The target was an FtsK gamma domain-containing protein from Succinatimonas hippei, and the sequence used may represent a single domain of it.

Target sequence: MRSFIMSKVKMGKDDPLFKTAQLFAEKYYQRNREKITPTCLQSNFGIGYPRAKKLYLAILENESKK

The binding site was made of helical surfaces and a short glycine-isoleucine-glycine loop. Against it was set an antibody Fv, with a heavy chain (HC) and a light chain (LC) variable domain.

Starting Fv: VH: EVQLQQSGPELVKPGASVKMSCKASGYTFTNYLMNWVKQSHGKSLEWIGRINPGLDLTFYNQKFKGKATLTVDKSSRTAHMELRSLTSADSALYFCVRDYFIGGDIDAYWGQGTTVTVSS VL: DILLTQSPAILSVSPGERVSFSCRASQSVGNRLHWYQQRTNGSPRLVIKYASTLASGIPSRFSGSGSGTDFTLSINSVESEDIADYYCQQSYDEPDTFGGGTKLEIK

Here is the predicted structure of the unmutated complex.
């Protein structure tokens, strides 16, 4: 079974939306001086909350590496 | 004054296809999601899918994959839904629904609905 | 799919009474639960968003509460214009789902 590979599937950084979500998060901060939330990502992209949360966490992780 | 004007009633034969429209006005079309919802005779509501017209992203309820196709025409601010291979189970009232905007707030506006009747 | 169970199917109350509508989710949806009103021959209209926030243009007699799996819509003094079907909808995960509805009748 490929379940072990699935433990890393959609780590957020591998999501096809990641770069677009990251750009959105940067524009959102510039406009509002607030960080995006999983709900912001969910509503902007029309995705489920679990996927939005993974994207959100990946964006935060990438920002901390700067 | 958000408005969603849907196309008129459809009477169609089994096996045919129908394409209905939803013309949006009063807001920036590409900044919001457009959803489609089926309301059956028993008044049950089923989400069919949504399209993000700004990103050309479409998401379907798995139940409606192969049945429904969602598209938009940004230049006319019009969303379309095509239903194929119609059966009597497809007879229903179909709504377009604009919801969410940037920031995650929900501000839902429903069109008046398009009635589809599949006659044998 | 996340199942939303609304109860009861019909609420029949006198004008001025308080009424409450129940919606239970088969798994936690956090606060991503919304309430709609649909009058006879009308389109649904958003009443409560995110479990407890009053939607724009909705009278303050409407309120919502709950989180996770158990949600309540309340009208603290029912008026004749409130006769409608009421639906809950979750937007936590795909597919979005609706409850079966509760019909409000006035005696």
């Amino acid at each position: 079974m490929r379940s072990f590979i699935m433990s890393k599937v959609k780590m957020g950084k591998d999501d096809p939306l990641f770069k677009t979500a990251q750009l959105f998060a940067e524009k959102y901060y510039q406009r509002n001086r607030e960080k995006i939330t999983p709900t912001c990502l969910q509503s902007n992209f029309g995705i489920g909350y679990p996927r939005a949360k993974k994207l959100y966490l990946a964006i935060l992780e990438n920002e901390s590496k700067k | 004054e958000v408005q969603l004007q849907q196309s008129g009633p459809e009477l169609v034969k089994p096996g045919a296809s129908v394409k209905m429209s939803c013309k949006a006005s009063g807001y920036t079309f590409t900044n919001y999601l457009m959803n489609w919802v089926k309301q059956s005779h028993g008044k049950s509501l089923e989400w069919i899918g949504r399209i993000n017209p700004g990103l050309d992203l479409t998401f379907y309820n798995q139940k409606f994959k192969g049945k429904a196709t969602l598209t938009v025409d940004k230049s006319s601010r019009t969303a379309h839904m095509e239903l194929r291979s119609l059966t009597s189970a497809d007879s229903a009232l179909y709504f377009c629904v604009r919801d969410y905007f940037i920031g995650g707030d929900i501000d839902a506006y429903w069109g008046q609905g398009t009635t589809v009747t599949v006659s044998s | 799919d996340i199942l939303l169970t609304q109860s009861p199917a019909i609420l029949s109350v006198s004008p001025g009474e308080r009424v409450s509508f129940s919606c239970r989710a088969s798994q936690s949806v956090g606060n991503r639960l919304h309430w709609y009103q649909q009058r006879t021959n009308g389109s649904p209209r958003l009443v409560i968003k995110y479990a407890s926030t009053l939607a724009s243009g909705i009278p303050s007699r409407f309120s919502g509460s709950g989180s996770g799996t158990d949600f309540t819509l309340s009208i603290n003094s029912v008026e004749s214009e409130d006769i409608a079907d009421y639906y809950c909808q979750q937007s936590y995960d795909e597919p979005d789902t609706f409850g079966g509805g509760t019909k409000l009748e006035i005696k």

Residues are numbered sequentially along each chain, not by an antibody convention. All statements about binding here rest on computed assessments of predicted structures, so neither the contacts nor the outcomes were measured.

In the starting model, the HC covered target S43 through I47 and reached target F24, while the LC met target T39, Q42, Y49 and P50. Each round introduced one or more mutations into the parent sequence, meaning the best design up to that point, and was judged against it.

Round 1 combined LC Y92R/D93S in CDR-L3, and the predicted effect was negative. LC Y92 had rested against target Y49 and P50 and shared a main-chain hydrogen bond with Y49, while LC D93 had also touched P50. The variant could not be placed reliably on the target. Arginine can in principle make the same main-chain bond, so lost side-chain packing was a plausible cause, although the two mutations could not be separated.

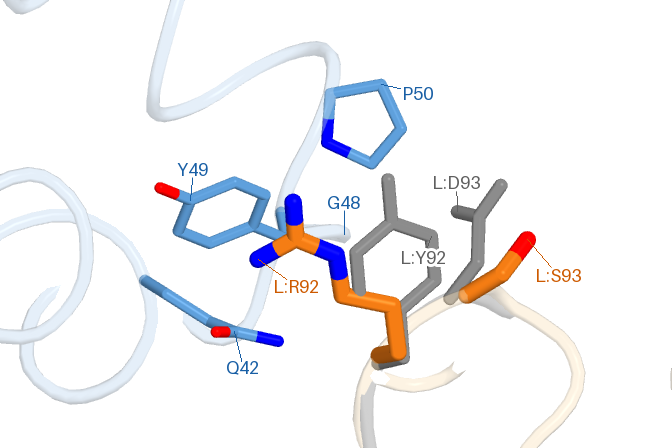
LC Y92R/D93S is overlaid on the parent pose near target Q42, G48, Y49 and P50, with old side chains in gray, new ones in orange and target residues in blue. In every panel, a dashed line is a polar contact in that particular model; only those that persist from model to model count as bonds in the text.

In round 2, HC F101L/LC Y92S was predicted to bind more weakly. HC F101, in CDR-H3, had used its backbone to hydrogen-bond to target S43. No dependable model of the new complex emerged. Serine is too small to reproduce the contact of a tyrosine ring with target Y49 and P50, but an effect of the leucine on CDR-H3 could not be excluded.

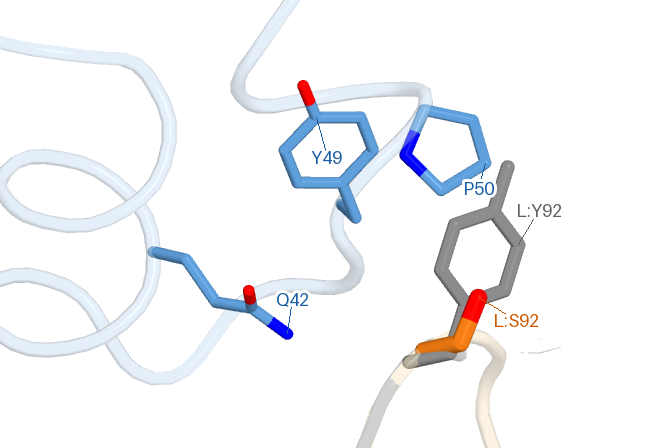
LC Y92S is superimposed on the parent pose beside target Q42, Y49 and P50.

HC N52I, the single mutation of round 3, was predicted to be deleterious. This CDR-H2 asparagine had formed a hydrogen bond to the backbone of target N44. Isoleucine is similar in size but has no polar side-chain group, and it may have left that backbone without a partner. Its own contacts remained uncertain.

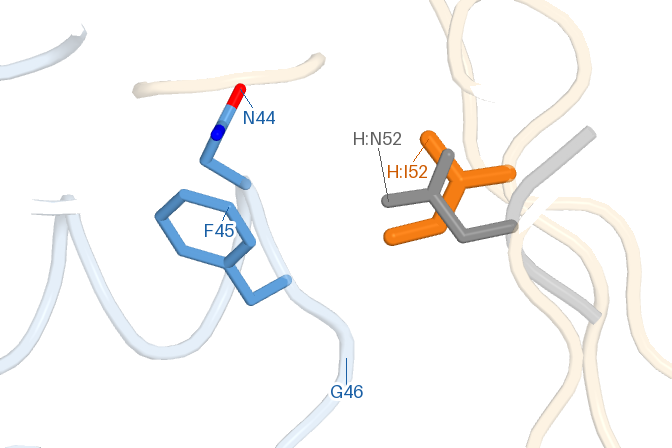
HC N52I is shown with target N44, F45 and G46.

Round 4 introduced HC L55Y/LC G30E, and the variant was predicted to bind more tightly. In CDR-H2, HC L55 had touched only target F45, whereas the tyrosine lay against T20, N44 and F45 and formed a hydrogen bond to N44. In CDR-L1, LC G30 had made no lasting contact, whereas the glutamate leaned on target Y49 and formed a salt bridge with K53. These additions apparently outweighed a lost contact between HC I102 and target F24. This round alone could not divide the credit, and both mutations entered the parent sequence.

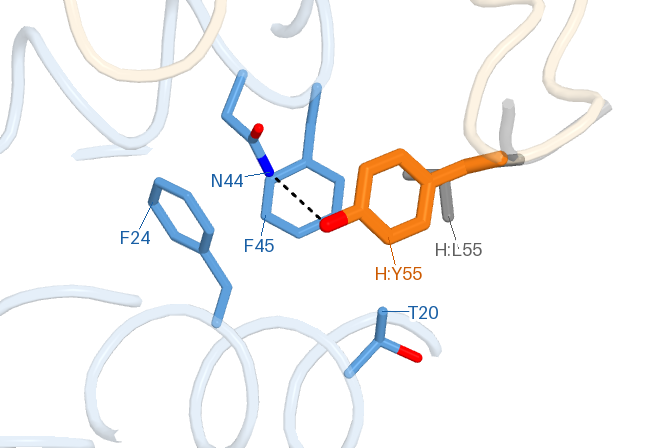
HC L55Y is shown among target T20, F24, N44 and F45.

For HC Y55S, in round 5, the predicted effect was negative. The contacts of the tyrosine with target T20, N44 and F45 gave way to a poorly defined complex. Serine retained a hydroxyl, but it probably lacked both the reach to bond to N44 and the surface to cover the neighboring residues.

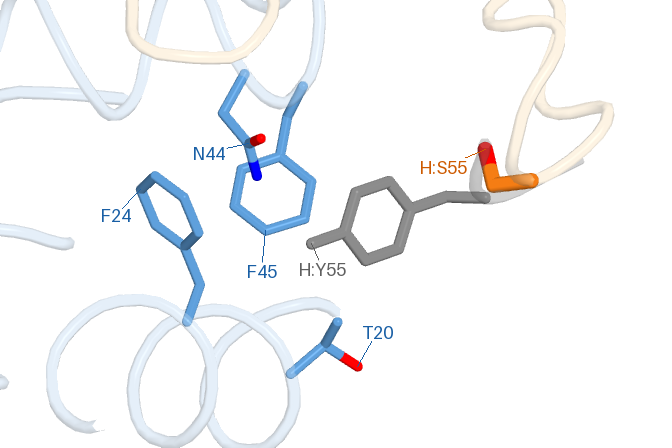
HC Y55S is laid onto the parent pose with target T20, F24, N44 and F45.

Round 6 made HC Y55R, which was predicted to bind much more weakly. No trustworthy arrangement was obtained to compare with that of the tyrosine. Arginine has ample length and can donate hydrogen bonds, but a flexible, charged side chain was presumably a poor match for the uncharged patch of target T20, N44 and F45.

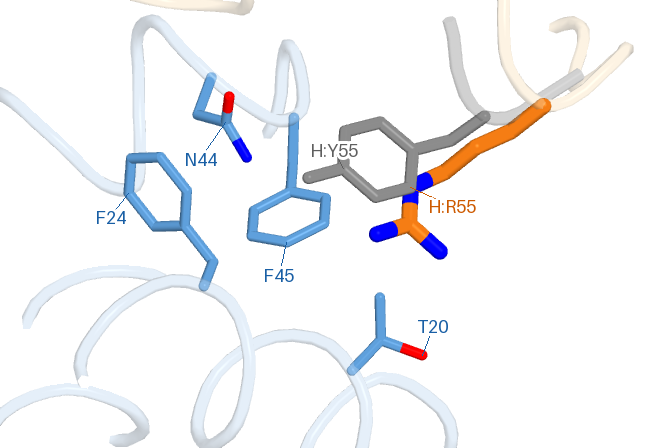
HC Y55R is overlaid on the parent pose near target T20, F24, N44 and F45.

In round 7, HC Y100P in CDR-H3 was predicted to be beneficial. The tyrosine had packed against target S43, which the proline only grazed. Nearby, HC I102 gained a contact with target C40, and HC G104 lost its backbone hydrogen bond to S43. These contacts did not readily explain the gain. Proline restricts the backbone and may have favored a suitable loop shape. The mutation was carried into the parent sequence.

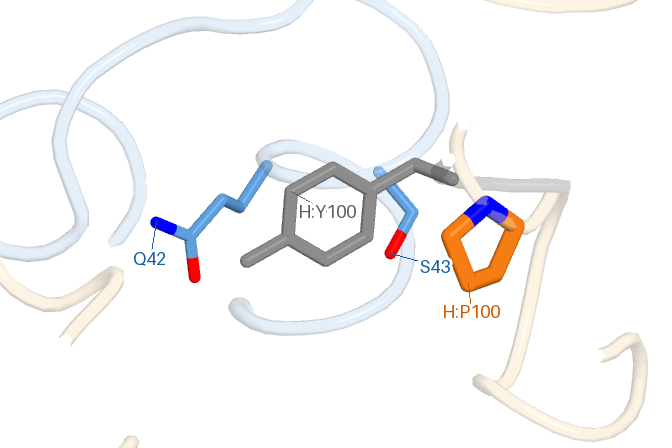
HC Y100P appears beside target Q42 and S43.

HC L57F followed in round 8, with a strongly negative predicted effect. In the parent sequence, this CDR-H2 leucine sat against target L17, but the variant had no well-supported binding geometry. Since both side chains are hydrophobic, the likelier difficulty was the greater size and rigid, flat shape of the ring.

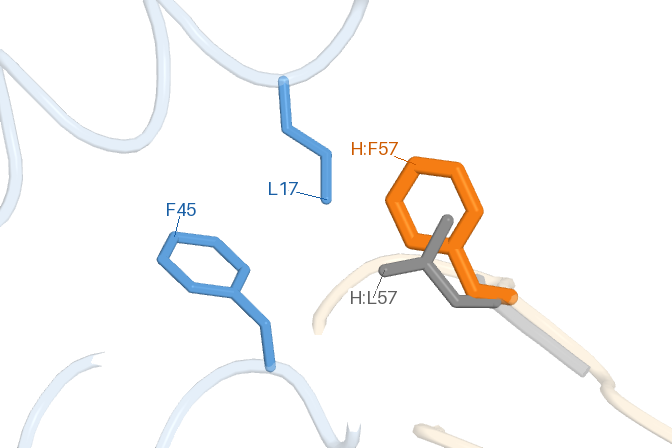
HC L57F is superimposed on the parent pose with target L17 and F45.

Round 9 removed a single hydroxyl through HC Y55F, and weaker binding was predicted. The ring still met target T20 and F45 and now reached F24, but it neither touched nor hydrogen-bonded to N44. HC L57 and HC F59 gained contacts with target F45, as did LC E94 with target I47. Meanwhile, HC L33 left target G46, HC I102 left target C40, and HC N52 lost a bond that it had by then acquired to the target F45 backbone. The added packing apparently did not make up for these losses, suggesting that the hydroxyl helped to position the loop.

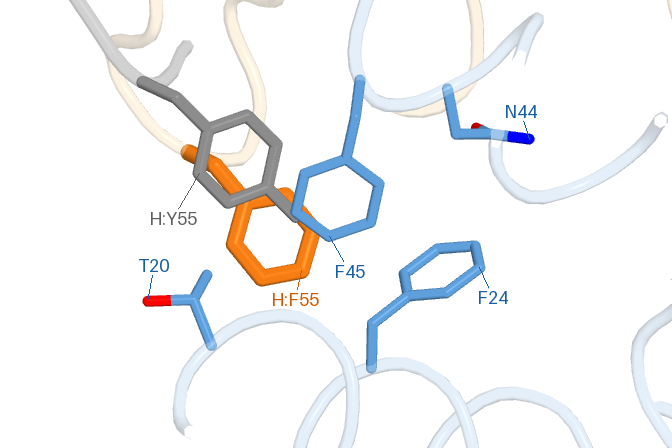
HC Y55F is shown with target T20, F24, N44 and F45.

The reversion LC E30G, in round 10, was predicted to be deleterious. Glycine gave up both the packing against target Y49 and the salt bridge with K53, while HC L57 picked up a contact with target F45. Because HC Y55 stayed in place, this comparison isolated the glutamate and supported a contribution of its own, probably through those two interactions.

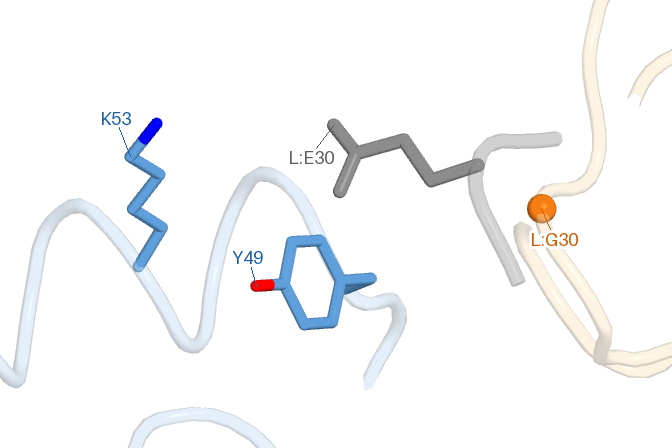
LC E30G appears with target Y49 and K53.

Round 11 tested HC L33M in CDR-H1, and the variant was predicted to bind more weakly. Leucine had rested on target G46, and methionine kept that contact while extending to F45. The contacts therefore offered no clear explanation. One possibility was that ordering the more flexible methionine cost more than its extra reach returned.

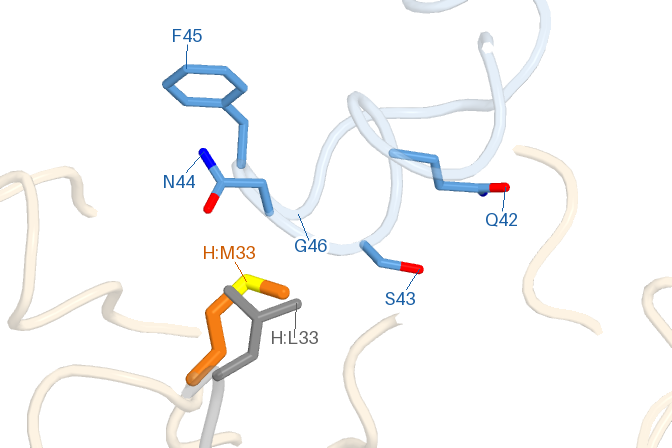
HC L33M is shown alongside target Q42, S43, N44, F45 and G46.

In round 12, HC Y55P was predicted to be strongly deleterious. The position of the variant on the target was unresolved. Proline offered neither the aromatic surface that had covered target T20 and F45 nor the hydroxyl for N44, and its constrained backbone may also have distorted CDR-H2.

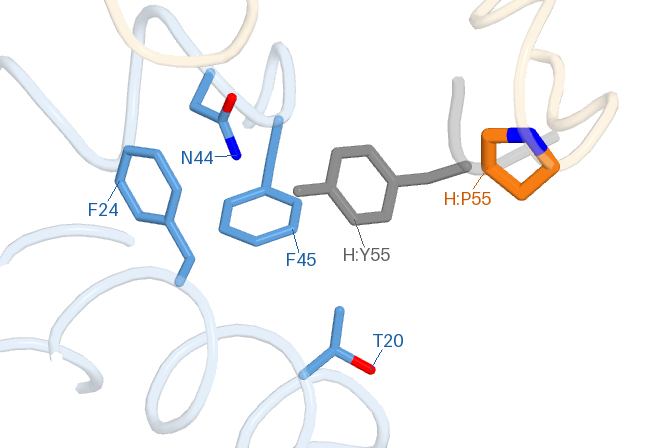
HC Y55P is laid onto the parent pose beside target T20, F24, N44 and F45.

Round 13 paired HC Y55I/LC Y92F, for which much weaker binding was predicted. Neither new side chain could be assigned reliable contacts. Phenylalanine preserved the ring that had met target Y49 and P50, while isoleucine removed both ring and hydroxyl from the patch around target N44. The other results at HC position 55 made isoleucine the likelier cause, but LC Y92F was not tested alone.

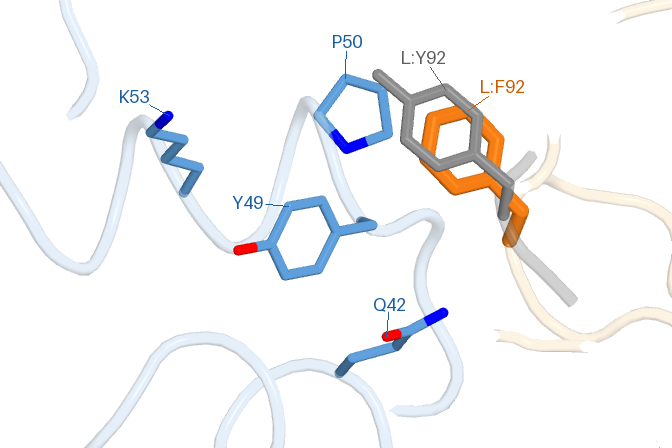
LC Y92F is shown with target Q42, Y49, P50 and K53.

The predicted effect of HC L33P/LC Y50I, in round 14, was strongly negative. Proline still touched target G46, as leucine had. LC Y50, in CDR-L2, had brushed target T39 and S43, whereas isoleucine made no persistent contact. Elsewhere, HC L57 gained contact with target F45 and HC F101 with target S43, while HC F59 lost target G46 and HC I102 lost target C40. These modest exchanges hardly accounted for so large a decline, which could have arisen from either mutation or both.

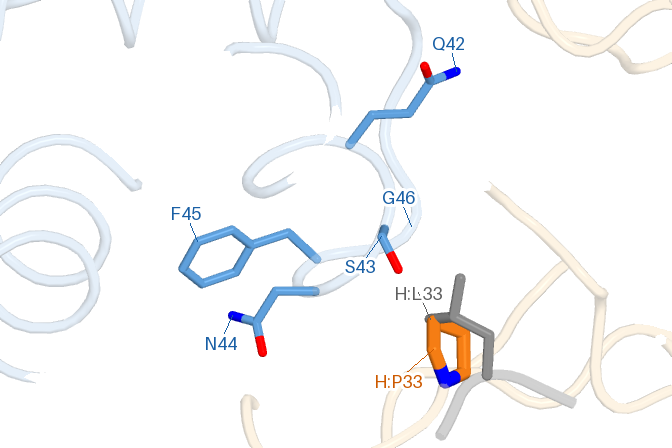
HC L33P appears next to target Q42, S43, N44, F45 and G46.

Round 15 altered CDR-H2 with HC R50T/L57M, a pair predicted to be highly deleterious. HC R50 had lain against target G46 and hydrogen-bonded to its backbone, and HC L57 had met target L17. The variant yielded no convincing complex. Glycine leaves its backbone accessible to a long donor such as arginine, and threonine probably could not span that distance, though the methionine may have contributed as well.

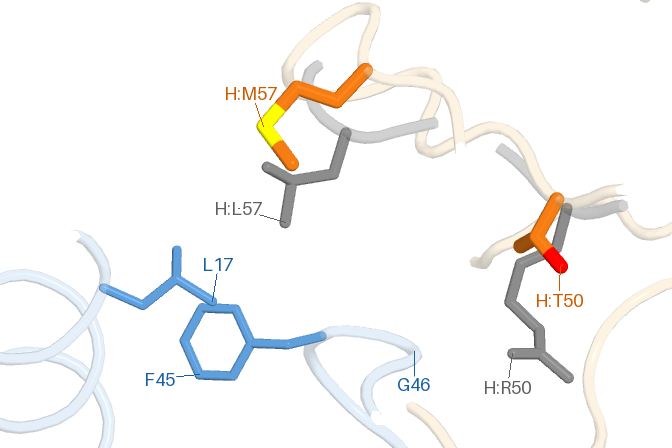
HC R50T/L57M is overlaid on the parent pose with target L17, F45 and G46.

With HC F59M in round 16, the Fv was predicted to bind more weakly. At this CDR-H2 position, methionine contacted target G46 and I47 just as phenylalanine had. However, HC N52 lost its hydrogen bond to the target F45 backbone, and HC Y55 lost its packing against target N44. The rigid ring may thus have helped to seat its neighbors.

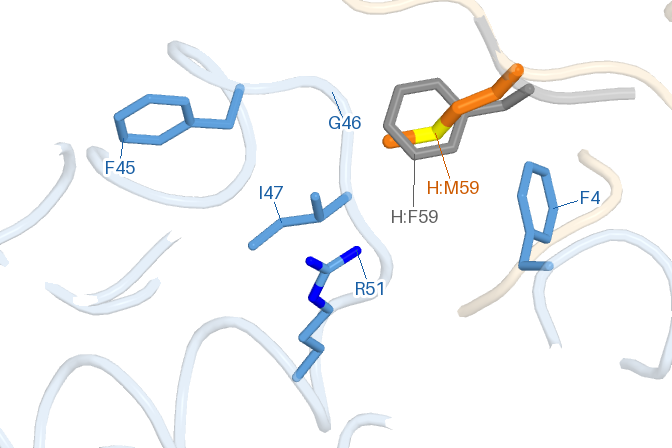
HC F59M is shown among target F4, F45, G46, I47 and R51.

Round 17 brought together HC L33Y/LC Y92R, and the predicted effect was markedly negative. No reliable binding mode was found. Tyrosine may have been too bulky where leucine had approached target G46, and arginine again removed the ring that had lain on target Y49 and P50. Their separate shares remained unknown.

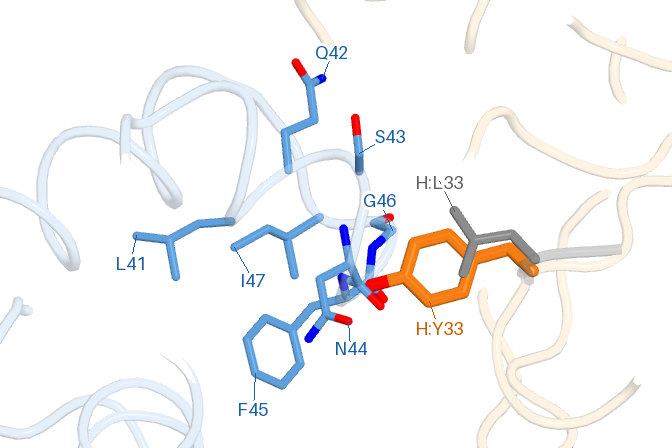
HC L33Y is superimposed on the parent pose along target residues L41 through I47.

In round 18, LC S91F in CDR-L3 was predicted to bind more tightly. Serine had hydrogen-bonded to target Q42 through its backbone, and phenylalanine kept that bond while also packing against Q42. In addition, HC F101 gained a contact with target S43, and HC I102 with target T39. Because the original bond belonged to the main chain, the side chain was apparently free to grow and add contact surface. The mutation was retained.

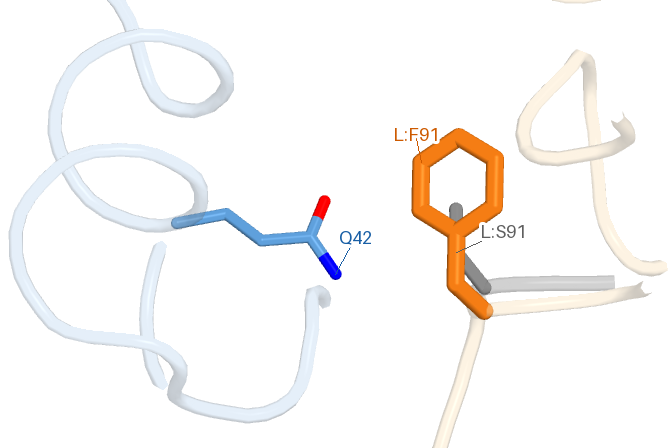
LC S91F is shown beside target Q42.

The best design overall thus carried HC L55Y/Y100P and LC G30E/S91F. It was predicted to bind much more tightly than the starting Fv, although confidence in its modelled interface was only moderate.

Final Fv: VH: EVQLQQSGPELVKPGASVKMSCKASGYTFTNYLMNWVKQSHGKSLEWIGRINPGYDLTFYNQKFKGKATLTVDKSSRTAHMELRSLTSADSALYFCVRDPFIGGDIDAYWGQGTTVTVSS VL: DILLTQSPAILSVSPGERVSFSCRASQSVENRLHWYQQRTNGSPRLVIKYASTLASGIPSRFSGSGSGTDFTLSINSVESEDIADYYCQQFYDEPDTFGGGTKLEIK

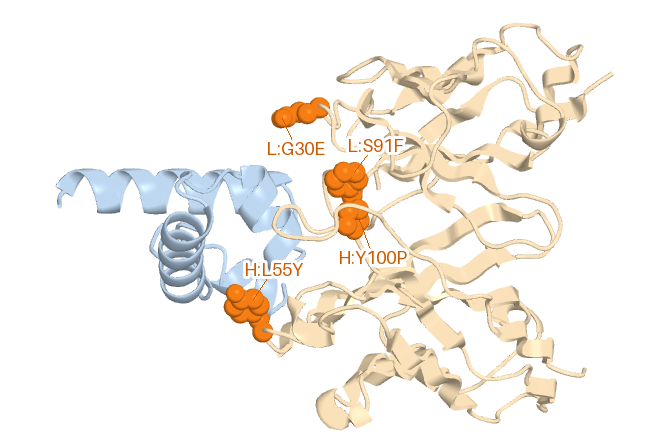
The whole final complex is shown with the target in pale blue, the binder in pale orange and the side chains that differ from the start as orange spheres.

Taken together, the predictions favored a binder that surrounded hydrogen bonds with closely fitted packing. The clearest preference was for tyrosine at HC 55, with its ring against target T20 and F45 and its hydroxyl available to N44. Along the target backbone from N44 to G46, the favored design kept asparagine at HC 52 and arginine at HC 50, although the arginine was changed only as part of a pair. Around them, the predictions preferred leucine at HC 33 against target G46, leucine at HC 57 against target L17, and phenylalanine at HC 59 over target G46 and I47. Proline was favored at HC 100, with HC F101 and I102 supplying the CDR-H3 contacts to target T39, C40, S43 and N44.

On the LC, the predictions favored glutamate at position 30 opposite target K53 and phenylalanine at position 91 against target Q42. LC R32 supplied hydrogen bonds to target T39 and Q42 but was never varied, and the case for LC Y92 against target Y49 and P50 rested on paired mutations. The changes to avoid, by these predictions, were replacing HC Y55, removing the polar groups at HC 52 or LC 30, enlarging HC 57 to phenylalanine, and substituting flexible methionine at HC 33 or HC 59, even where it kept the same target residues within reach.